Mutating a nanobody against a surface-adhesin protein E-like domain

The target was a surface-adhesin protein E-like domain-containing protein from an Actinomycetota bacterium, and the sequence used may be just one domain of it. The site covered a face of beta strands, the neighbouring loops and a short stretch of helix. The binder was a 115-residue nanobody that reached this site through all three CDR loops and part of its framework.

Target sequence: MVLLLLLVSMNVLAELNKAFESADGFAEWSSVFESVDGNETIYVDFKSIRKIGNNKVELWYLLDFKKTQQSVNYSYLSSVMHDEFDCDKKIIHMLNLSFYSANMRSGEVVWSNSNIKEKPQSIMVGTSTETVFKLACGKK

Starting nanobody: EVQLVESGGGLVQAGESLRLSCAASGSISNVLDMGWYRQPPGKQREGVAAIILGENIQYAESVKGRFAISKANAKNTVYLQMNSLRPEDTAVYYCKVLRPGGSYWGQGTQVTVSS

The predicted pose of the binder on its target:
Amino acid sequence: MVLLLLLVSMNVLAELNKAFESADGFAEWSSVFESVDGNETIYVDFKSIRKIGNNKVELWYLLDFKKTQQSVNYSYLSSVMHDEFDCDKKIIHMLNLSFYSANMRSGEVVWSNSNIKEKPQSIMVGTSTETVFKLACGKK
Amino acid sequence: EVQLVESGGGLVQAGESLRLSCAASGSISNVLDMGWYRQPPGKQREGVAAIILGENIQYAESVKGRFAISKANAKNTVYLQMNSLRPEDTAVYYCKVLRPGGSYWGQGTQVTVSS
Repeated sequence: MVLLLLLVSMNVLAELNKAFESADGFAEWSSVFESVDGNETIYVDFKSIRKIGNNKVELWYLLDFKKTQQSVNYSYLSSVMHDEFDCDKKIIHMLNLSFYSANMRSGEVVWSNSNIKEKPQSIMVGTSTETVFKLACGKK
Repeated sequence: EVQLVESGGGLVQAGESLRLSCAASGSISNVLDMGWYRQPPGKQREGVAAIILGENIQYAESVKGRFAISKANAKNTVYLQMNSLRPEDTAVYYCKVLRPGGSYWGQGTQVTVSS
């Protein structure tokens, strides 16, 4: 029993060490929003926020789900977005979307698109996207 | 909150067509995944057709070539055209939208296909 517990603990520590192997090499996810039903948590990688020109910023952020999300041909537990915000015009331009089979950007990529053809869109008041926008643009 | 309202269900004979509509009651933006799901009698809910951001359209194998998903952005509406209906297509059909901050489901619309 004790040896088995030590072996399980060593395996968990090895996996955790890989995840924290280098802070420079890994995203640092900070929780910024939780849905009312508690199923979805939004995380932002604040060190990914980067100014990219006149009043525009880009960032990476993540949705994590407690319940498996089913699509037609796959399921996922997290998604990662790479977005550009126009901080003055309050516009979002989605650049990359990936769905992951496990929580927190782990497991396999089950779907992705880095050539999104959707046009930039206005950000609606009272949405979680507005929350991320305000954090990324440094607005209240 | 966004509310989704399905319509267009009903009772039809095998081989006939139906068109389902799903209208959003509020403005929807930043949609990651939208589509149609169905729950046959006594079975688990299963995916039918979806549009993922970037215009990737997916169909369940059992409906390929018979069903077509589309959206009308100006109307905040997604459609499911169902042709060559079969008795095994009998189910409650649900619309789903996923965006950051939540997923939204409609109440469902019954489709019954008699032989």

Residues were numbered sequentially along each chain, without an antibody numbering scheme. All structures and binding outcomes here came from computation, and none was measured. Each round mutated the parent sequence, meaning the best nanobody up to that point, and was compared with it.

Round 1. Changing glutamine 58 to glutamate in CDR2 left the ranking about level, and the parent sequence stayed. Gln58 had rested against target Val72 and hydrogen-bonded to Asn73. The similarly sized Glu58 kept that bond but lost the packing, while binder Tyr59 gained a backbone bond to target Asn73, apparently an even trade.

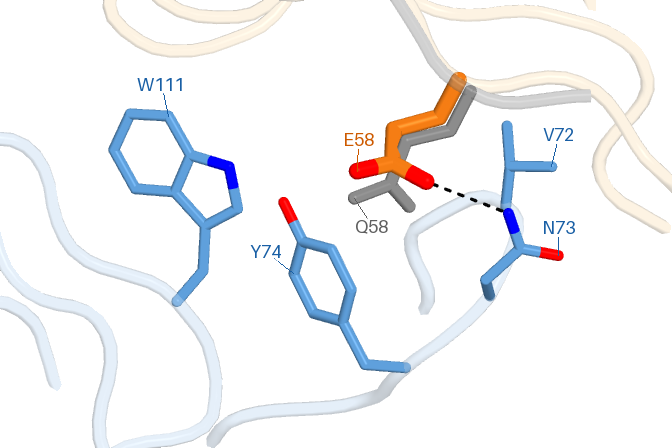
Glutamine 58 to glutamate near target Val72, Asn73 and Tyr74, with the old side chain gray, the new one orange and target residues blue. In every panel, a dashed line is a polar contact in that particular model; some don't hold up in repeat predictions, and the text doesn't count them.

Round 2. The CDR3 mutation proline 100 to isoleucine made little difference to expected affinity and was not kept. Both residues hydrogen-bonded through the backbone to target Ser128. The side chain exchanged target Leu63 for Tyr61, one largely nonpolar partner for another.

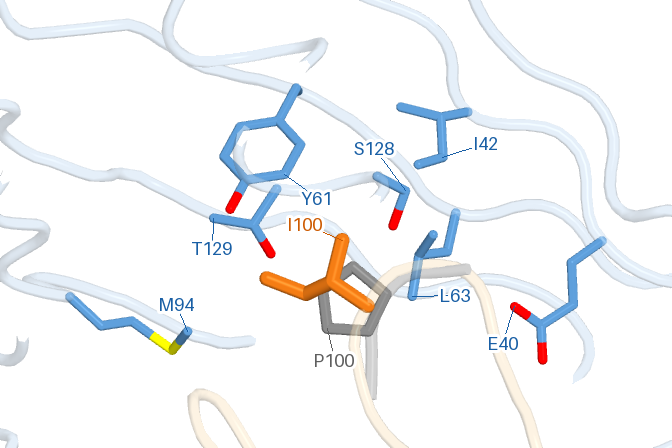
Proline 100 to isoleucine near target Tyr61, Leu63 and Ser128.

Round 3. With aspartate 33 to leucine in CDR1, the design ranked higher and became the parent sequence. Asp33 had hydrogen-bonded to target Ser71, which Leu33 only grazed. Elsewhere, binder Ser29, Gly54 and Arg99 gained contacts with target Ser122, Glu118 and Thr127, respectively, though some other packing was lost. Removing a charge that was costly to shield from water may have helped.

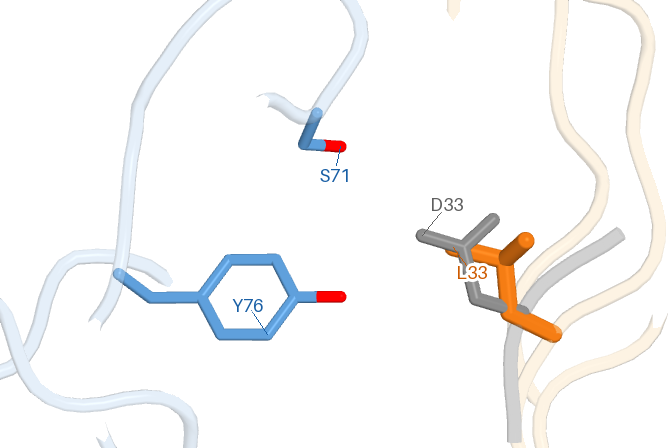
Aspartate 33 to leucine near target Ser71 and Tyr76.

Round 4. Serine 29 to histidine in CDR1, together with asparagine 56 to isoleucine in CDR2, ranked far lower and was discarded. Ser29 had hydrogen-bonded to the backbone of target Ser122, and Asn56 had both bonded to and lain against target Trp111. The mutant could not be placed reliably on the target, so there were no new contacts to explain the drop.

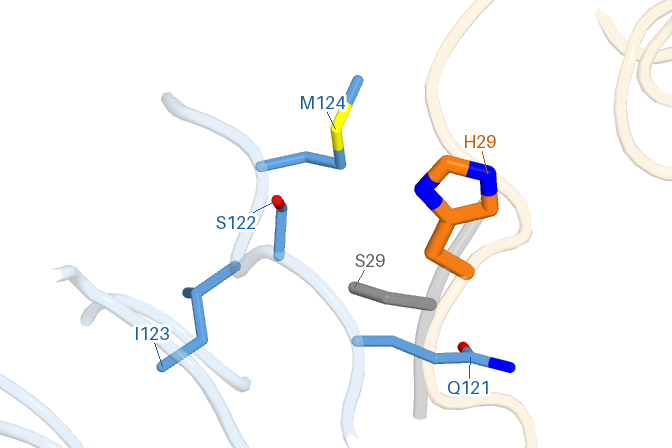
Serine 29 to histidine beside target Gln121, Ser122 and Met124.

Round 5. Mutating arginine 99 to leucine in CDR3 was expected to reduce affinity, so the parent sequence stood. Arg99 had lain against target Thr127, whereas the shorter Leu99 merely brushed Leu63. Backbone hydrogen bonds from binder Pro100 to target Ser128 and from binder Gly102 to target Glu40 also disappeared, suggesting that arginine helped seat the loop.

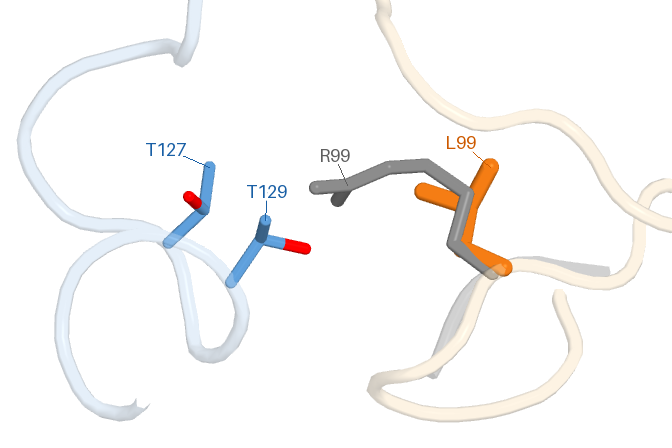
Arginine 99 to leucine near target Thr127 and Thr129.

Round 6. Isoleucine 28 to leucine, serine 29 to aspartate and leucine 33 to threonine in CDR1, plus proline 100 to valine in CDR3, were together expected to enhance affinity. All entered the parent sequence. Position 28 had no lasting target contact either way. Asp29 traded the bond to target Ser122 for packing against Gln121, and Thr33 reached target Phe99. Pro100 had by then touched target Tyr61 and Met81 and bonded to Ser128; Val100 instead nestled among Ile42, Tyr61 and Leu63. Binder Asn30 also gained hydrogen bonds along target Gln121, Ser122 and Met124. Better nonpolar packing was a plausible cause, but no mutation could be credited alone.

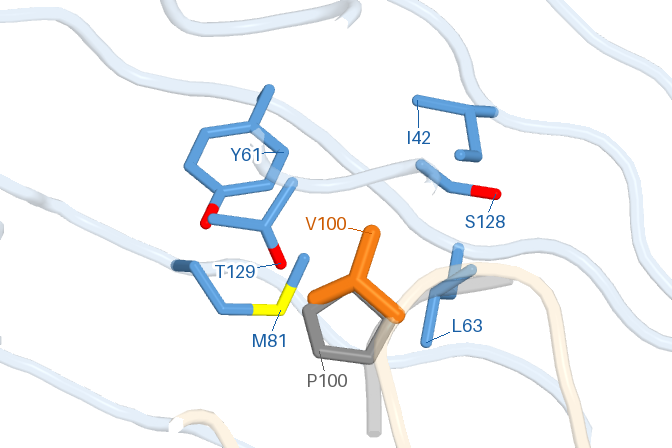
Proline 100 to valine among target Ile42, Tyr61, Leu63 and Met81.

Round 7. Combining aspartate 29 to arginine, asparagine 56 to serine, glycine 101 to tyrosine and serine 103 to tyrosine gave a much lower rank, and the set was dropped. In CDR1, Arg29 shifted from target Gln121 to Met124, and in CDR2, Ser56 scarcely reached Trp111. In CDR3, Tyr101 met target Phe33, Ile42, Thr127 and Ser128 but lost glycine's backbone bond to Glu40. Tyr103 touched target Gln69 and kept its backbone bond to Glu40, without serine's side-chain bond. The added aromatic packing seemingly could not offset these losses.

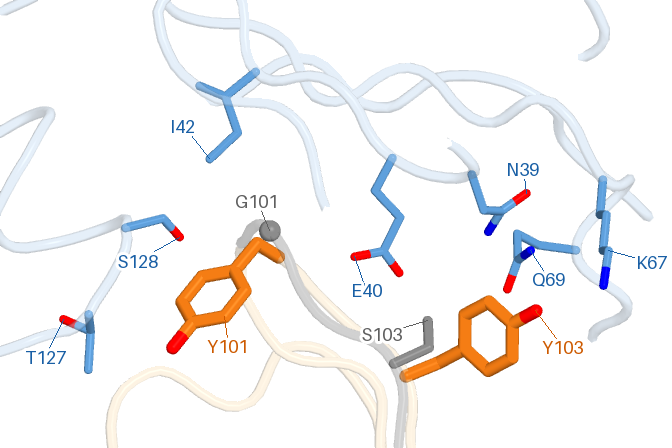
Glycine 101 to tyrosine and serine 103 to tyrosine near target Glu40, Ile42, Gln69 and Ser128.

Round 8. Leucine 32 to histidine, tyrosine 59 to lysine and leucine 98 to phenylalanine, one in each CDR, were expected to reduce affinity sharply and were not adopted. In the parent sequence, Leu32 had contacted target Met81 and Met94, Tyr59 had made a backbone bond to Asn73, and Leu98 had leaned on Phe65. No trustworthy binding arrangement emerged for the mutant. A polar ring among methionines was one possible, untested cause.

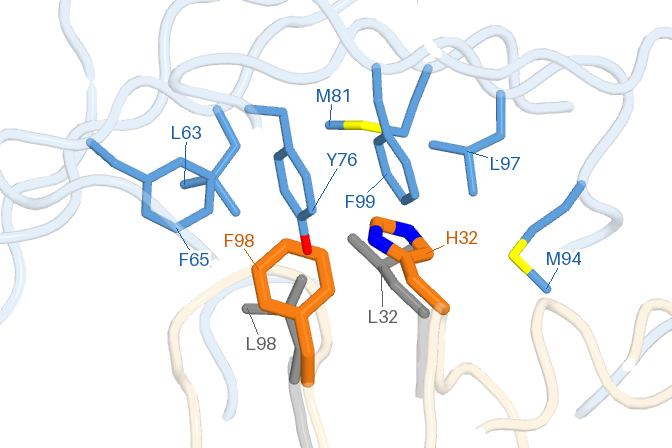
Leucine 98 to phenylalanine and leucine 32 to histidine near target Phe65, Met81 and Met94.

Round 9. A design carrying asparagine 30 to glutamate, glycine 54 to valine, arginine 99 to tryptophan and glycine 101 to serine ranked far below the parent sequence and was set aside. Asn30 had bonded along the target's Gln121 to Met124 loop, Gly54 had skimmed Glu118, Arg99 had touched Met124, and Gly101 had bonded to Glu40. The mutant's position on the target was too uncertain to single out a cause.

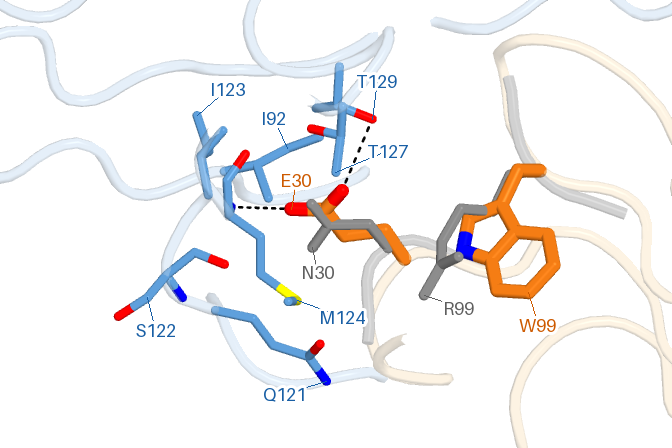
Asparagine 30 to glutamate and arginine 99 to tryptophan near target Gln121, Met124 and Thr127.

Round 10. Serine 27 to tyrosine, asparagine 56 to aspartate, tyrosine 59 to phenylalanine and glycine 101 to arginine were expected to reduce affinity greatly, and none was retained. Tyr27 kept the contact with target Met124, and Asp56 stayed against Trp111, adding a hydrogen bond. Phe59 lost the backbone bond to target Asn73. Arg101 reached target Phe33, Gly126 and Ser128 but gave up Glu40. Those lost backbone bonds may have mattered, as may bulk at position 101.

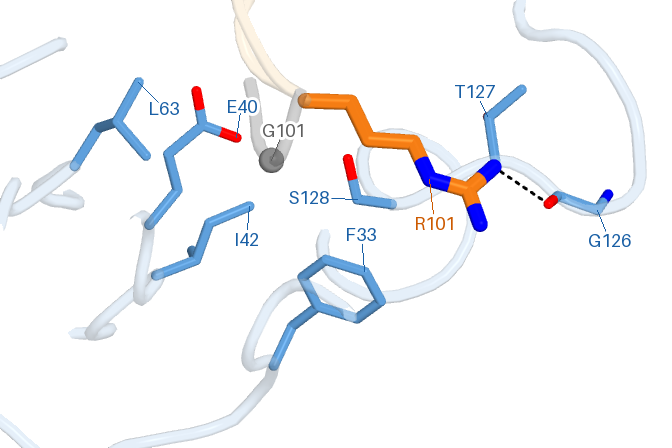
Glycine 101 to arginine near target Phe33, Glu40, Gly126 and Ser128.

Round 11. On its own, asparagine 56 to methionine in CDR2 ranked lower and was rejected. Both side chains lay against target Trp111, and nothing else shifted, so the contacts did not explain the result.

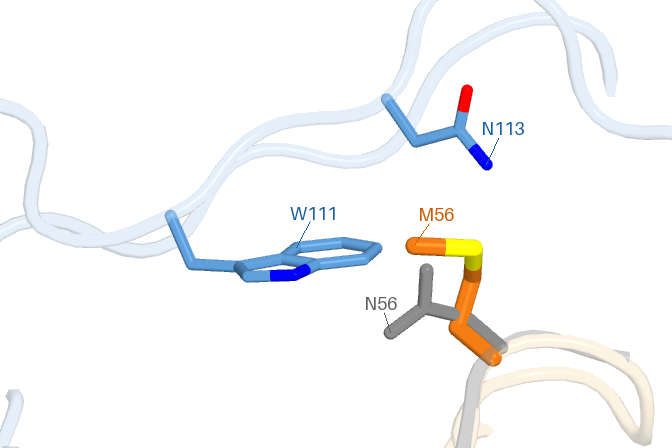
Asparagine 56 to methionine beside target Trp111 and Asn113.

Round 12. The CDR1 mutation asparagine 30 to phenylalanine was expected to reduce affinity, leaving the parent sequence in place. Asparagine's hydrogen bonds to target Gln121, Ser122 and Met124 gave way to packing against Ile92, Met94 and Gln121. Binder Gly101 also lost its bond to target Glu40, so accommodating the large nonpolar ring may have disturbed CDR3.

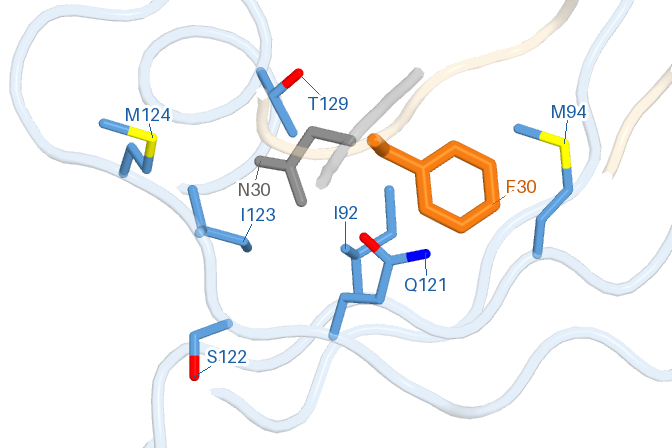
Asparagine 30 to phenylalanine near target Ile92, Met94 and Gln121.

Round 13. Leucine 32 to isoleucine, glutamine 58 to glutamate and glycine 102 to alanine ranked higher as a set and formed the new parent sequence. In CDR1, Ile32 moved from target Met81 and Met94 to Leu97 and Phe99, still in nonpolar surroundings. In CDR2, Glu58 kept glutamine's contacts with target Tyr74, adding packing against Val72 and a hydrogen bond to Trp111. In CDR3, Ala102 preserved the backbone bond to target Glu40. Glu58 alone had been neutral in an earlier background, so its share of the gain was unclear.

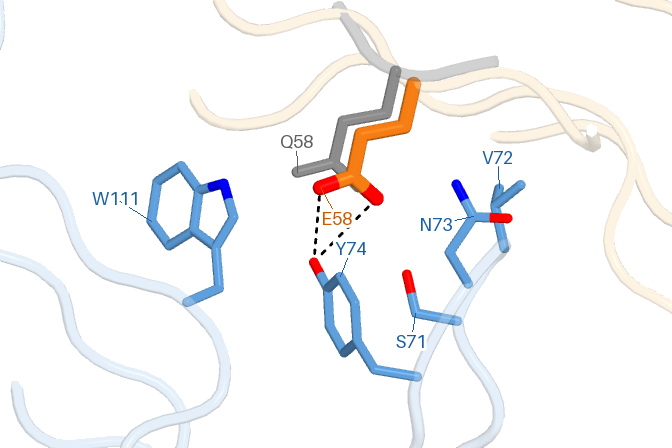
Glutamine 58 to glutamate near target Val72, Tyr74 and Trp111.

Round 14. After asparagine 30 to isoleucine, the ranking was essentially unchanged, and asparagine stayed. Ile30 replaced the hydrogen bonds to the target loop with packing against Ile92 and Gln121. Neighbouring binder Asp29 picked up bonds to target Thr127 and the Met124 backbone, perhaps compensating. Unlike phenylalanine, this smaller side chain left the CDR3 bonds to target Glu40 intact.

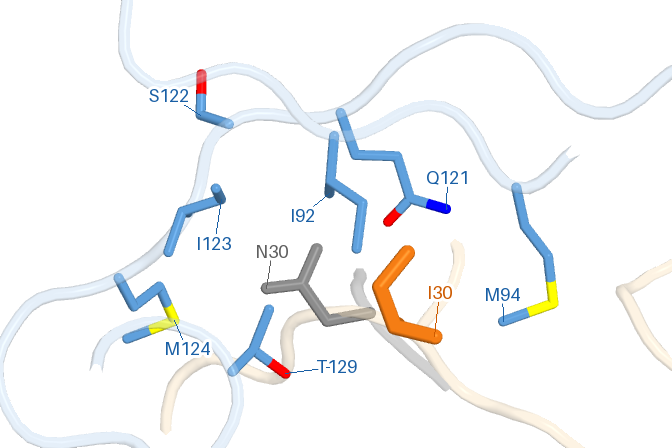
Asparagine 30 to isoleucine near target Ile92, Gln121 and Met124.

Round 15. Isoleucine 52 to histidine in CDR2 ranked alongside the parent sequence and was not carried forward. His52 kept isoleucine's packing against target Phe99 and Trp111 and added hydrogen bonds to Ser71 and Tyr74. Binder Asp29 gained bonds to the target while Asn30 lost some, and the changes appeared to cancel.

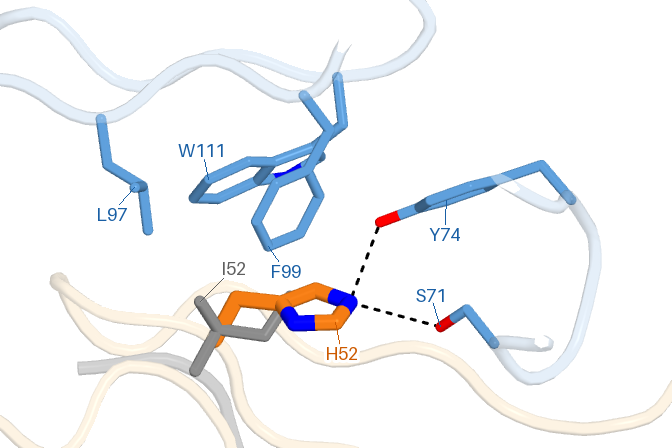
Isoleucine 52 to histidine near target Ser71, Tyr74, Phe99 and Trp111.

Round 16. Pairing glutamate 55 to valine in CDR2 with alanine 102 to valine in CDR3 was expected to reduce affinity, and both were dropped. Glu55 had lain against target Lys117 and bonded to its backbone, whereas Val55 made no persistent contact. Val102 retained the backbone bond to target Glu40. The visible loss was at position 55, although crowding at 102 could not be excluded.

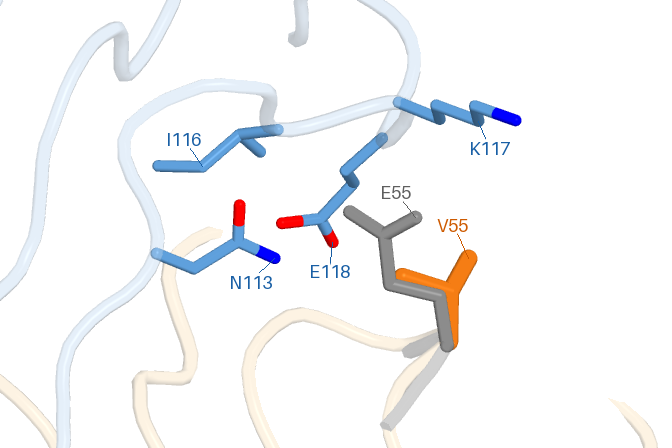
Glutamate 55 to valine near target Ile116, Lys117 and Glu118.

Round 17. Asparagine 30 to histidine in CDR1 and leucine 53 to valine in CDR2 were jointly expected to enhance affinity, and both joined the parent sequence. His30 kept the backbone bond to target Gln121 but left Ser122 and Met124, where binder Asp29 took over the Met124 bond. Its ring hydrogen-bonded to target Tyr61, Asp83 and Thr129 and fitted against Ile92 and Met94. Val53 retained target Met94 and Ile116, exchanging Leu97 for Glu118. Histidine plausibly suited this mixed pocket by supplying polar bonds that phenylalanine and isoleucine could not, though it was never tested without Val53.

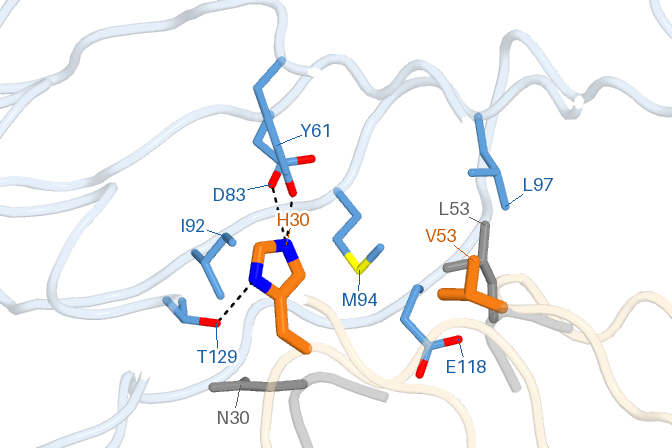
Asparagine 30 to histidine and leucine 53 to valine near target Tyr61, Asp83, Met94, Glu118 and Thr129.

Round 18. Alanine 50 to glutamine in CDR2 had little effect on expected affinity, and alanine remained. Ala50 had only just reached target Val72, while the longer Gln50 pressed against it and hydrogen-bonded to Ser71. Binder Glu58 lost its own Val72 contact, so the mutation may mostly have redistributed packing.

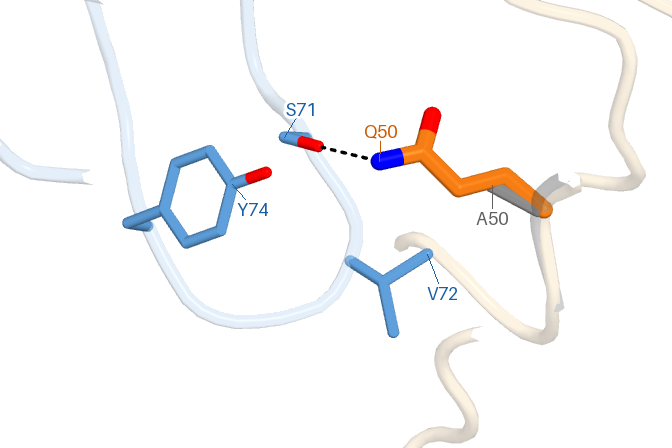
Alanine 50 to glutamine near target Ser71, Val72 and Tyr74.

The best design overall came from round 17. It ranked far higher than the starting nanobody, had a confidently predicted interface, and carried the mutations Leu28, Asp29, His30, Ile32, Thr33, Val53, Glu58, Val100 and Ala102.

Final nanobody: EVQLVESGGGLVQAGESLRLSCAASGSLDHVITMGWYRQPPGKQREGVAAIIVGENIEYAESVKGRFAISKANAKNTVYLQMNSLRPEDTAVYYCKVLRVGASYWGQGTQVTVSS

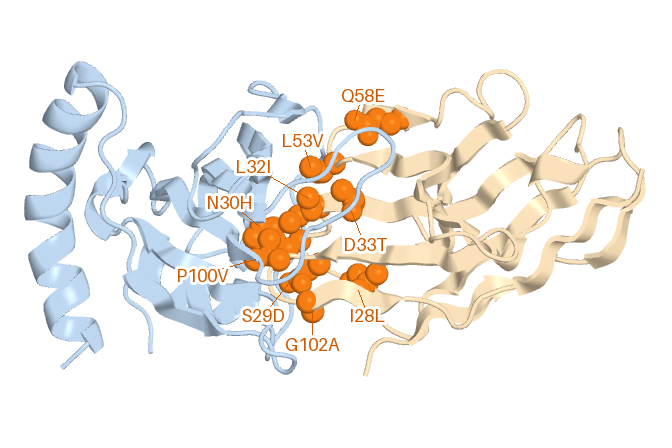
The whole final complex, with the target pale blue, the binder pale orange and side chains that differ from the start as orange spheres.

The predictions favored compact aliphatic side chains over the target's strands: binder Ile32 against Met81, Leu97 and Phe99, Val53 against Met94 and Ile116, Leu98 against Phe65, and Val100 among Ile42, Tyr61 and Leu63. Binder position 33 did better with leucine than aspartate and ended as threonine. At position 52, either isoleucine or histidine could cover target Phe99 and Trp111. The pocket lined by target Tyr61, Asp83 and Thr129 appeared to suit a hydrogen-bonding ring, binder His30.

Around this core, the favored design placed polar partners: binder Asp29 at target Met124 and Thr127, Asn56 at Trp111, Glu58 at Ser71 and Tyr74, Arg99 at Thr127 and Thr129, and framework Lys71 in a salt bridge with Glu118. Small residues at binder positions 101 and 102 presented their backbone to target Glu40.

The predictions argued most directly against phenylalanine at binder position 30, methionine at 56 and leucine at 99, each of which ranked lower alone. Replacing Gly101 or Tyr59, or putting valine at 55 and 102, also looked unfavorable, though only in combinations. Added contacts were often not enough to raise the rank, so the predictions favored changes that also preserved the CDR3 backbone's hold on target Glu40.